# Reading an antibody interface with Yersinia SpiC

A lysine on the Yersinia pathogenicity island chaperone SpiC lies against two heavy-chain loops of the starting antibody, which meet its charge, its hydrocarbon stem and its backbone.

Target sequence: MLEILKIQPLIRNVDLSDANIMSFTLNGLPAKAINYGHSICIGFVFIEKKMISDSVVHHISLMLVALEDTQDFALQIERDYWWLWYRHTPDERNSIDNERQRLSIELERIHSFIQILNSFEITINAPEVRISTKRKTDAHRVVS

Starting antibody Fv: VH: QVQLQESGPGLVKPSETLSLTCTVSGFSVSSYAVHWVRQAPGKGLEWLGVIGADGKTDYNTPFTSRLTISVDTSKNQFSLKLSSVTAADTAVYYCARLGGLLFDHWGQGTLVTVSS VL: EIVLTQSPDFQSVTPKEKVTITCRASQSVEHFLHWYQQKPDQSPKLLIKHAATLLSGIPSRFSGSGSGTDFTLTINSLEAEDAATYYCQQDDEEPYTFGQGTKLEIK

Modelled complex:
Amino acid sequence: MLEILKIQPLIRNVDLSDANIMSFTLNGLPAKAINYGHSICIGFVFIEKKMISDSVVHHISLMLVALEDTQDFALQIERDYWWLWYRHTPDERNSIDNERQRLSIELERIHSFIQILNSFEITINAPEVRISTKRKTDAHRVVS
Amino acid sequence: QVQLQESGPGLVKPSETLSLTCTVSGFSVSSYAVHWVRQAPGKGLEWLGVIGADGKTDYNTPFTSRLTISVDTSKNQFSLKLSSVTAADTAVYYCARLGGLLFDHWGQGTLVTVSS
Amino acid sequence: EIVLTQSPDFQSVTPKEKVTITCRASQSVEHFLHWYQQKPDQSPKLLIKHAATLLSGIPSRFSGSGSGTDFTLTINSLEAEDAATYYCQQDDEEPYTFGQGTKLEIK
């Protein structure tokens, strides 16, 4: 499964020094995939733990539950970072091409969500700048 | 726009306390972390420490006994105090917002000279 | 503490030539390695984030590569304005650390 994942167009800078852990960048963010045998967890960093307050993280957590496309993600602190993780369970009945296509669709969903997170950070940090590729977030509005 | 500006005395006597202020605009000091970094003349960059959005601090090991980083939310300011200074503490001091997804932001830096 | 060792410490280069600067970490930092440019009397300027991500407004002649412990900054066709000191920096774990710097000068 990691072999099918690493050839995906959105995955860059692959490091496979561990047999079950692939490190890479996804949309410019540090990311990894962990092969548990029956499933693969795909995770990415979205912010430093110290860069935002617990109340902002709580609002992001509520947004993940409320949005239709993000309910499959889980939040984790690893070292000094907040990570978002997605579990992919391959269907062993599918061809390699079908599993590659499923992963491509899931990576596009993750990519779209990263664009929303980037828009949220830009809105907080530079209220006079707007991202043209907005997706639904509760916190897309910024007072300038 | 996000801006950071360091200020403080340019000259400090040995054994005294170096005290700097970082005035910020364009973000709330209660919502984001600020780092302090210094650079001795002709030398490399040295990370001093960070104060997080939750107000918790972490300091680089050589400075744990001498360094205090704090925040004043009413003034939108961060502060650095370094006690018992020597000539080795002569440097340009920066405050910076590091670790963002898209950007970091640095102050202009302020030179502090430790001299009799 | 994660030590970052850059090579070379200093390089005098001819304009239009390719320049390569390396950074080696004492333990894996995965992709948590960044490159800064600093000109005299200026603040450091972020060029590349997460090993290979070029920041907006940075010329495309700059590129980065690597992961884990070995990282490279490349300037494919050196311009006179690229004369500066370059630092790698890791934020995988505190204390955050910088490499000792690589000074580039124009011949």
């Amino acid at each position: 499964m990691l072999e099918i994942l690493k050839i995906q167009p959105l995955i860059r800078n692959v490091d496979l020094s561990d047999a079950n852990i692939m490190s890479f960048t996804l949309n410019g963010l540090p990311a990894k995939a962990i092969n548990y045998g029956h499933s693969i967890c795909i995770g990415f960093v979205f912010i430093e733990k110290k860069m935002i307050s617990d109340s902002v993280v709580h609002h992001i957590s509520l947004m993940l539950v409320a949005l239709e496309d993000t309910q499959d993600f889980a939040l984790q602190i690893e070292r000094d970072y907040w990570w978002l993780w997605y579990r992919h369970t391959p269907d062993e009945r599918n061809s390699i091409d079908n599993e590659r296509q499923r992963l491509s669709i899931e990576l596009e969903r993750i990519h779209s969500f990263i664009q929303i997170l980037n828009s949220f950070e830009i809105t907080i940090n530079a209220p006079e700048v707007r991202i043209s590729t907005k997706r639904k977030t509760d916190a897309h509005r910024v007072v300038s | 726009q996000v801006q950071l500006q360091e200020s403080g005395p340019g000259l400090v006597k040995p054994s005294e306390t170096l005290s700097l202020t970082c005035t910020v605009s364009g973000f709330s000091v209660s919502s984001y972390a600020v780092h302090w970094v210094r650079q001795a003349p002709g030398k490399g960059l040295e990370w001093l420490g960070v104060i997080g959005a939750d107000g918790k601090t972490d300091y680089n090991t050589p400075f744990t006994s001498r360094l205090t980083i704090s925040v004043d939310t009413s003034k939108n300011q961060f502060s650095l105090k370094l006690s018992s200074v020597t000539a080795a503490d002569t440097a340009v001091y920066y405050c910076a917002r590091l670790g963002g997804l898209l950007f970091d932001h640095w102050g202009q830096g302020t030179l502090v000279t430790v001299s009799s | 503490e994660i030590v970052l060792t850059q090579s070379p410490d200093f390089q005098s280069v001819t304009p239009k030539e390719k320049v390569t600067i390396t950074c080696r970490a004492s333990q894996s930092v995965e992709h948590f390695l960044h490159w800064y440019q600093q000109k005299p009397d200026q603040s450091p300027k972020l060029l590349i984030k997460h090993a290979a991500t070029l920041l907006s407004g940075i010329p495309s002649r700059f590129s980065g590569s690597g992961s884990g412990t070995d990282f490279t900054l490349t300037i494919n066709s050196l311009e006179a304005e690229d004369a500066a000191t370059y630092y790698c920096q890791q934020d995988d774990e505190e204390p955050y650390t910088f490499g000792q710097g690589t000074k580039l000068e124009i011949k």

All structures and binding effects here are computed, and none is measured. Numbering runs sequentially along each chain, making that lysine target Lys50. Each variant is compared with the parent, the best design so far.

## Heavy-chain Leu102→Lys / light-chain Thr53→Arg

What do two added positive charges do? They bring a predicted loss, and the parent stays. The lysine trades marginal contact with target Glu121 for contact with Asn118, while the arginine rests on target Gly28 as threonine did. Neither forms a salt bridge, so their charges may go unrewarded.

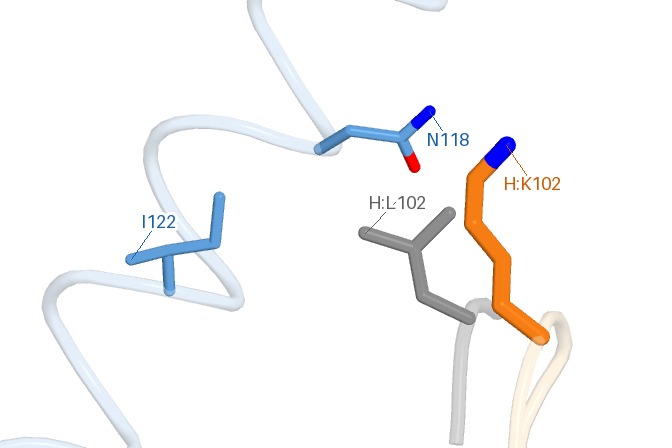
Heavy-chain Leu102→Lys near target Asn118 and Ile122, with the old side chain gray, the new one orange and target residues blue. In every panel, a dashed line is a polar contact in that particular model; the text counts only contacts that most of the models share.

## Heavy-chain Gly99→Ser / light-chain Phe32→Leu

Do two modest swaps matter? The predicted loss is large, and the variant cannot be placed reliably. In the parent, the glycine only grazes target Glu48, but the phenylalanine nestles among target Pro30, Val45, Tyr81 and Trp83. Leucine may fill that space poorly, though the serine could also contribute.

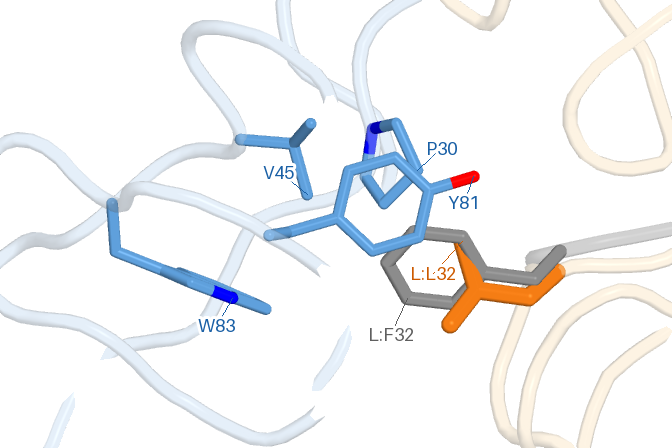
Light-chain Phe32→Leu with target Pro30, Val45, Tyr81 and Trp83.

## Heavy-chain Ser31→Arg / Gly52→Arg

What if two small residues become arginines? This is predicted to weaken binding. Heavy-chain Arg31 reaches target Ser53, Val56 and Val129, and heavy-chain Arg52 leans on target Lys50. However, backbone hydrogen bonds to target Lys50 and Tyr81 disappear elsewhere, perhaps outweighing the additions.

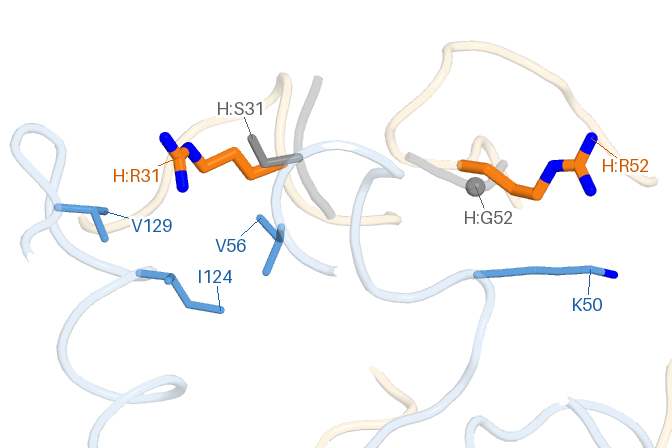
Heavy-chain Ser31→Arg / Gly52→Arg with target Lys50, Val56, Ile124 and Val129.

## Light-chain His31→Ser / Glu93→Trp

How does shrinking one side chain and enlarging another fare? A large predicted loss follows, leaving the binding arrangement uncertain. The parent's histidine hydrogen-bonds to the target Asn13 backbone and covers Ser23, Phe24 and Thr25, while its glutamate pairs with target Arg79. Serine lacks the reach and tryptophan the charge, so either could be responsible.

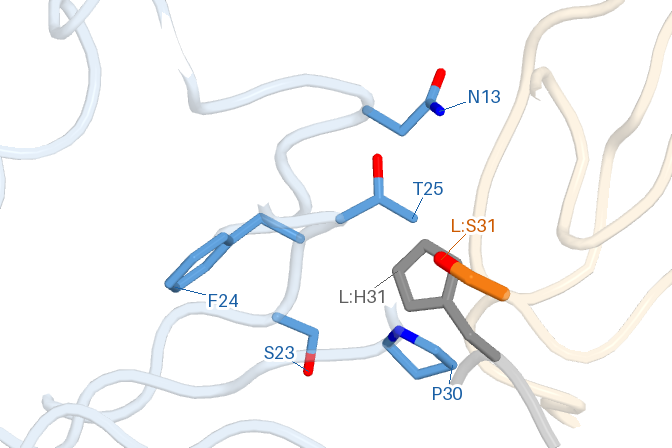
Light-chain His31→Ser with target Asn13, Ser23, Phe24 and Thr25.

## Heavy-chain Ser30→Asn / Ala33→His

Does CDR-H1, the first heavy-chain binding loop, accept larger polar residues? It does, with a predicted gain, and this variant becomes the parent. Where alanine met only target Lys50, histidine also touches Met51 and hydrogen-bonds to Glu48. Heavy-chain position 30 has no steady contact either way, making histidine the likelier, though unproven, contributor.

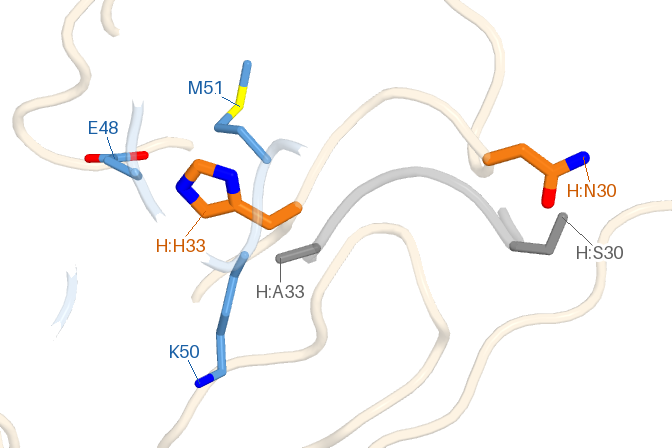
Heavy-chain Ser30→Asn / Ala33→His with target Glu48, Lys50 and Met51.

## Heavy-chain Leu98→Ile / light-chain Asp91→Gly

What comes of moving a branch and removing an acid? Predicted binding is about the same, so the parent stays. Both leucine and isoleucine merely brush target Glu48. Glycine keeps the backbone hydrogen bond to target Tyr81 but loses the side-chain one, a cost possibly offset by removing negative charge near Glu48.

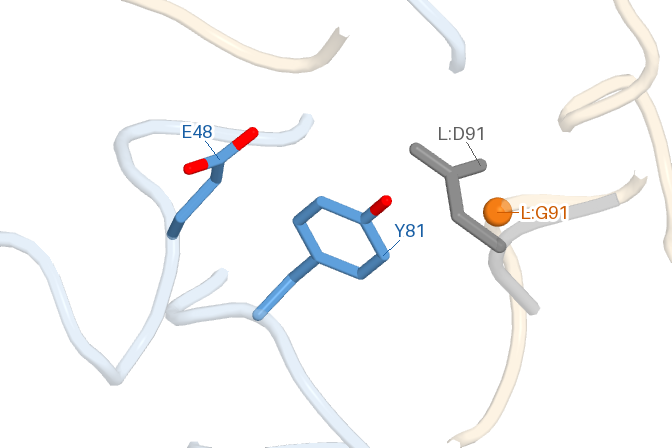
Light-chain Asp91→Gly with target Glu48 and Tyr81.

## Light-chain Glu30→Tyr / His50→Met

Can less polar side chains serve here? They are predicted to weaken binding sharply, and no dependable complex emerges. The parent's glutamate forms salt bridges with target Lys32 and Arg79, and its histidine hydrogen-bonds to the target Gly28 backbone. Tyrosine cannot supply that charge, nor methionine an equivalent bond.

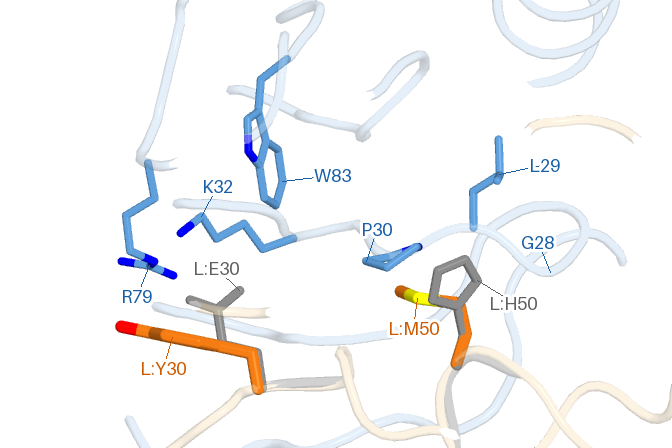
Light-chain Glu30→Tyr / His50→Met overlaid on the parent's pose, with target Gly28, Pro30, Lys32 and Arg79.

## Heavy-chain Ala53→Val / light-chain Asp92→Met

What about added hydrophobic surface on both chains? The result is a predicted gain, and both swaps are carried forward. Valine preserves the backbone hydrogen bond with target Lys50 and adds contact with Met51 and Ile52. Methionine lies against target Arg79, giving up aspartate's salt bridge and backbone hydrogen bond. Better nonpolar packing plausibly repays those losses.

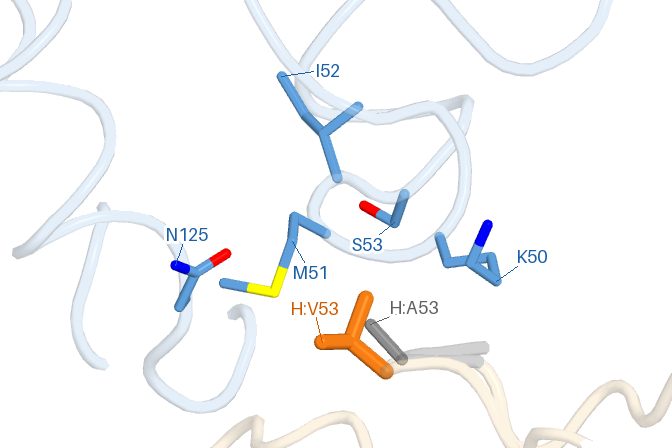
Heavy-chain Ala53→Val with target Lys50, Met51 and Ile52.

## Heavy-chain His33→Ala / Gly100→Arg

What happens when alanine returns and CDR-H3 takes an arginine? The pair is predicted to strengthen binding and gives the new parent. The histidine by now touches only target Met51, whereas alanine meets Lys50 too. Glycine had no steady partner, but arginine lies along target Phe46 and Ile47 and hydrogen-bonds to Asn118 and the backbones of Phe46, Glu48 and Leu117. That network probably helps, although neither swap is tested alone.

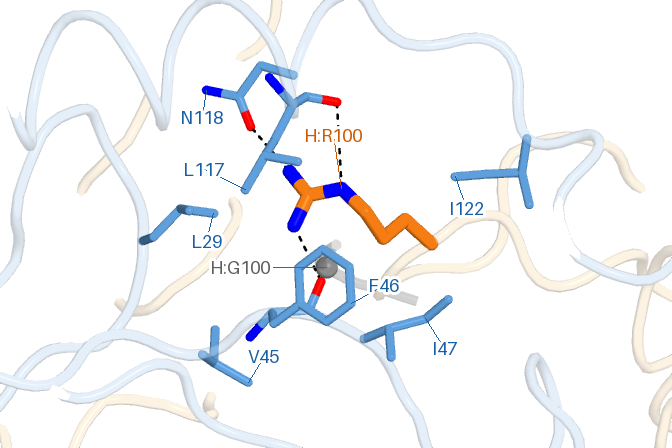
Heavy-chain Gly100→Arg, the old binder overlaid on the new pose, with target Phe46, Ile47, Leu117 and Asn118.

## Heavy-chain Tyr32→Trp / light-chain Glu94→Asp

Are swaps within a chemical family tolerated? These bring a large predicted loss. Tryptophan keeps target Met51 and adds Asn125, while the shorter acid retains the salt bridge to target Lys50 but loses a backbone hydrogen bond to Asp80. Some heavy-chain packing on target Val45, Glu48 and Lys50 also goes, yet the contacts hardly explain so steep a drop.

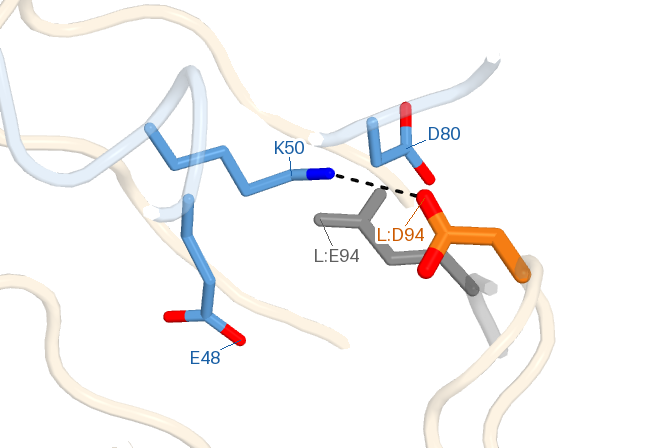
Light-chain Glu94→Asp with target Glu48, Lys50 and Asp80.

## Heavy-chain Thr57→Tyr / light-chain His50→Asp

How do a new ring and a new acid fare? Predicted binding falls steeply, with no trustworthy placement. The parent's threonine only skims target Lys50, whereas its histidine engages target Gly28 and Pro30. Both variants replacing this histidine fare badly, suggesting it matters, though each carries another swap.

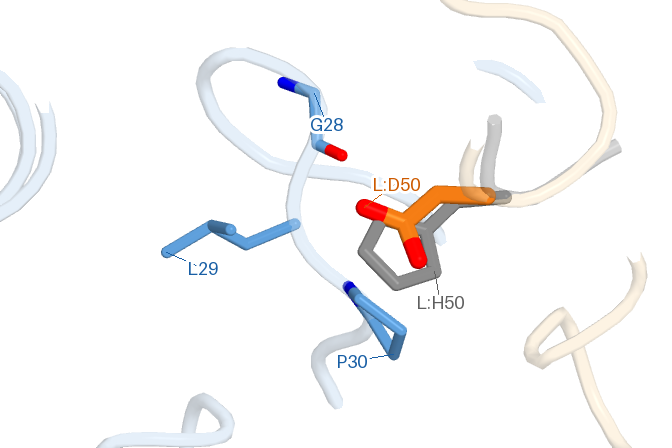
Light-chain His50→Asp overlaid on the parent's pose, with target Gly28, Leu29 and Pro30.

## Heavy-chain Leu98→His / light-chain Met92→Trp

Do rings make a difference at these positions? Predicted binding is essentially unchanged, and the parent remains. Histidine keeps target Glu48 but loses Met51. Tryptophan touches target Glu78 as well as Arg79, while light-chain Glu30 loses its salt bridge to that arginine. The changes may cancel.

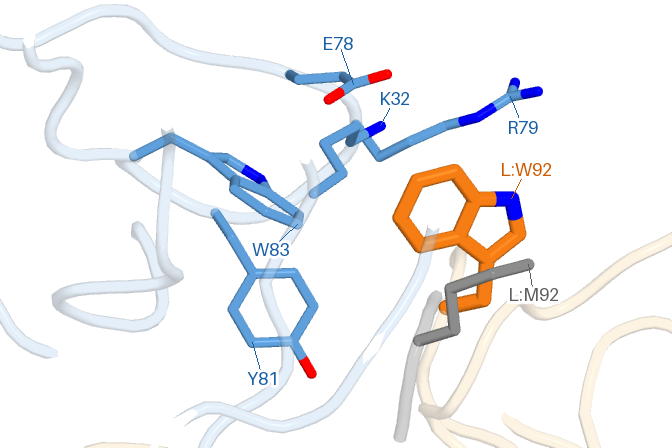
Light-chain Met92→Trp with target Lys32, Glu78 and Arg79.

## Heavy-chain Leu98→Asn / light-chain Glu30→Ile

What if one position turns polar and another nonpolar? A predicted loss results. Asparagine hydrogen-bonds to target Glu48 and still meets Met51, but isoleucine scarcely reaches target Ser23. Losing glutamate's salt bridges to target Lys32 and Arg79 likely costs more than the new bond returns.

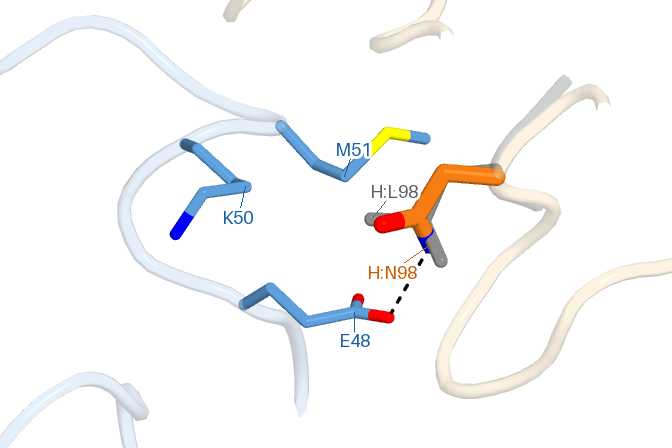
Heavy-chain Leu98→Asn with target Glu48, Lys50 and Met51.

## Heavy-chain Val53→Tyr / Arg100→Leu

Do tyrosine and leucine suit these loops? Together they are predicted to weaken binding. Tyrosine keeps valine's contacts and adds packing against target Lys50 and Ser53. Leucine settles among target Leu29, Val45, Phe46, Ile47 and Tyr81 but makes none of arginine's hydrogen bonds, which packing apparently does not replace.

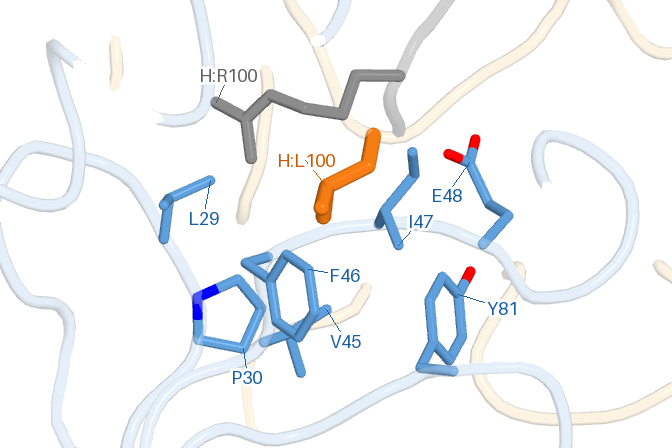
Heavy-chain Arg100→Leu, the old binder overlaid on the new pose, with target Leu29, Val45, Phe46, Ile47 and Tyr81.

## What the predictions favor

The best design carries heavy-chain Ser30→Asn / Ala53→Val / Gly100→Arg and light-chain Asp92→Met, a large predicted gain over the start, with a confidently modelled interface.

Final design: VH: QVQLQESGPGLVKPSETLSLTCTVSGFSVNSYAVHWVRQAPGKGLEWLGVIGVDGKTDYNTPFTSRLTISVDTSKNQFSLKLSSVTAADTAVYYCARLGRLLFDHWGQGTLVTVSS VL: EIVLTQSPDFQSVTPKEKVTITCRASQSVEHFLHWYQQKPDQSPKLLIKHAATLLSGIPSRFSGSGSGTDFTLTINSLEAEDAATYYCQQDMEEPYTFGQGTKLEIK

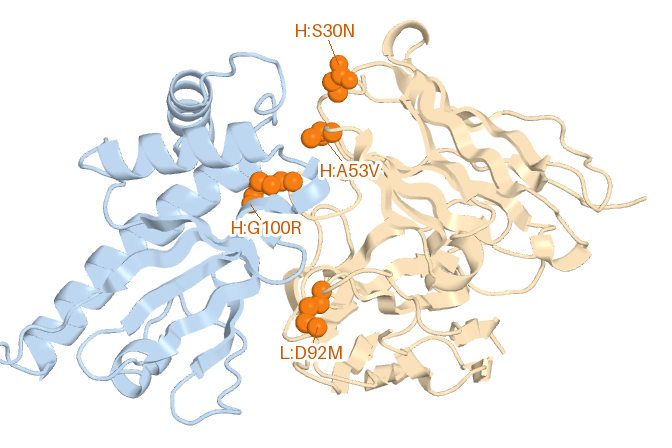
The final complex, target pale blue and binder pale orange, with side chains that differ from the start as orange spheres.

On the heavy chain, the predictions favor arginine at 100, able to reach the target backbone at Phe46 and Leu117, and a compact hydrophobic residue at 53 against target Met51 and Ile52. Acids at heavy-chain 58 and light-chain 94 pair with target Lys50.

On the light chain, they favor aromatic Phe32 beside target Tyr81 and Trp83, histidines at 31 and 50 for hydrogen bonds to the target backbone, and Glu30 facing target Lys32 and Arg79. Light-chain position 92 accommodates methionine or tryptophan.

Because the swaps come in pairs, these preferences remain inferences. They argue against adding charges without partners, shrinking the light-chain rings, trading the polar bonds of heavy-chain Arg100 or light-chain Glu30 for hydrophobic surface, and assuming that a conservative swap is harmless.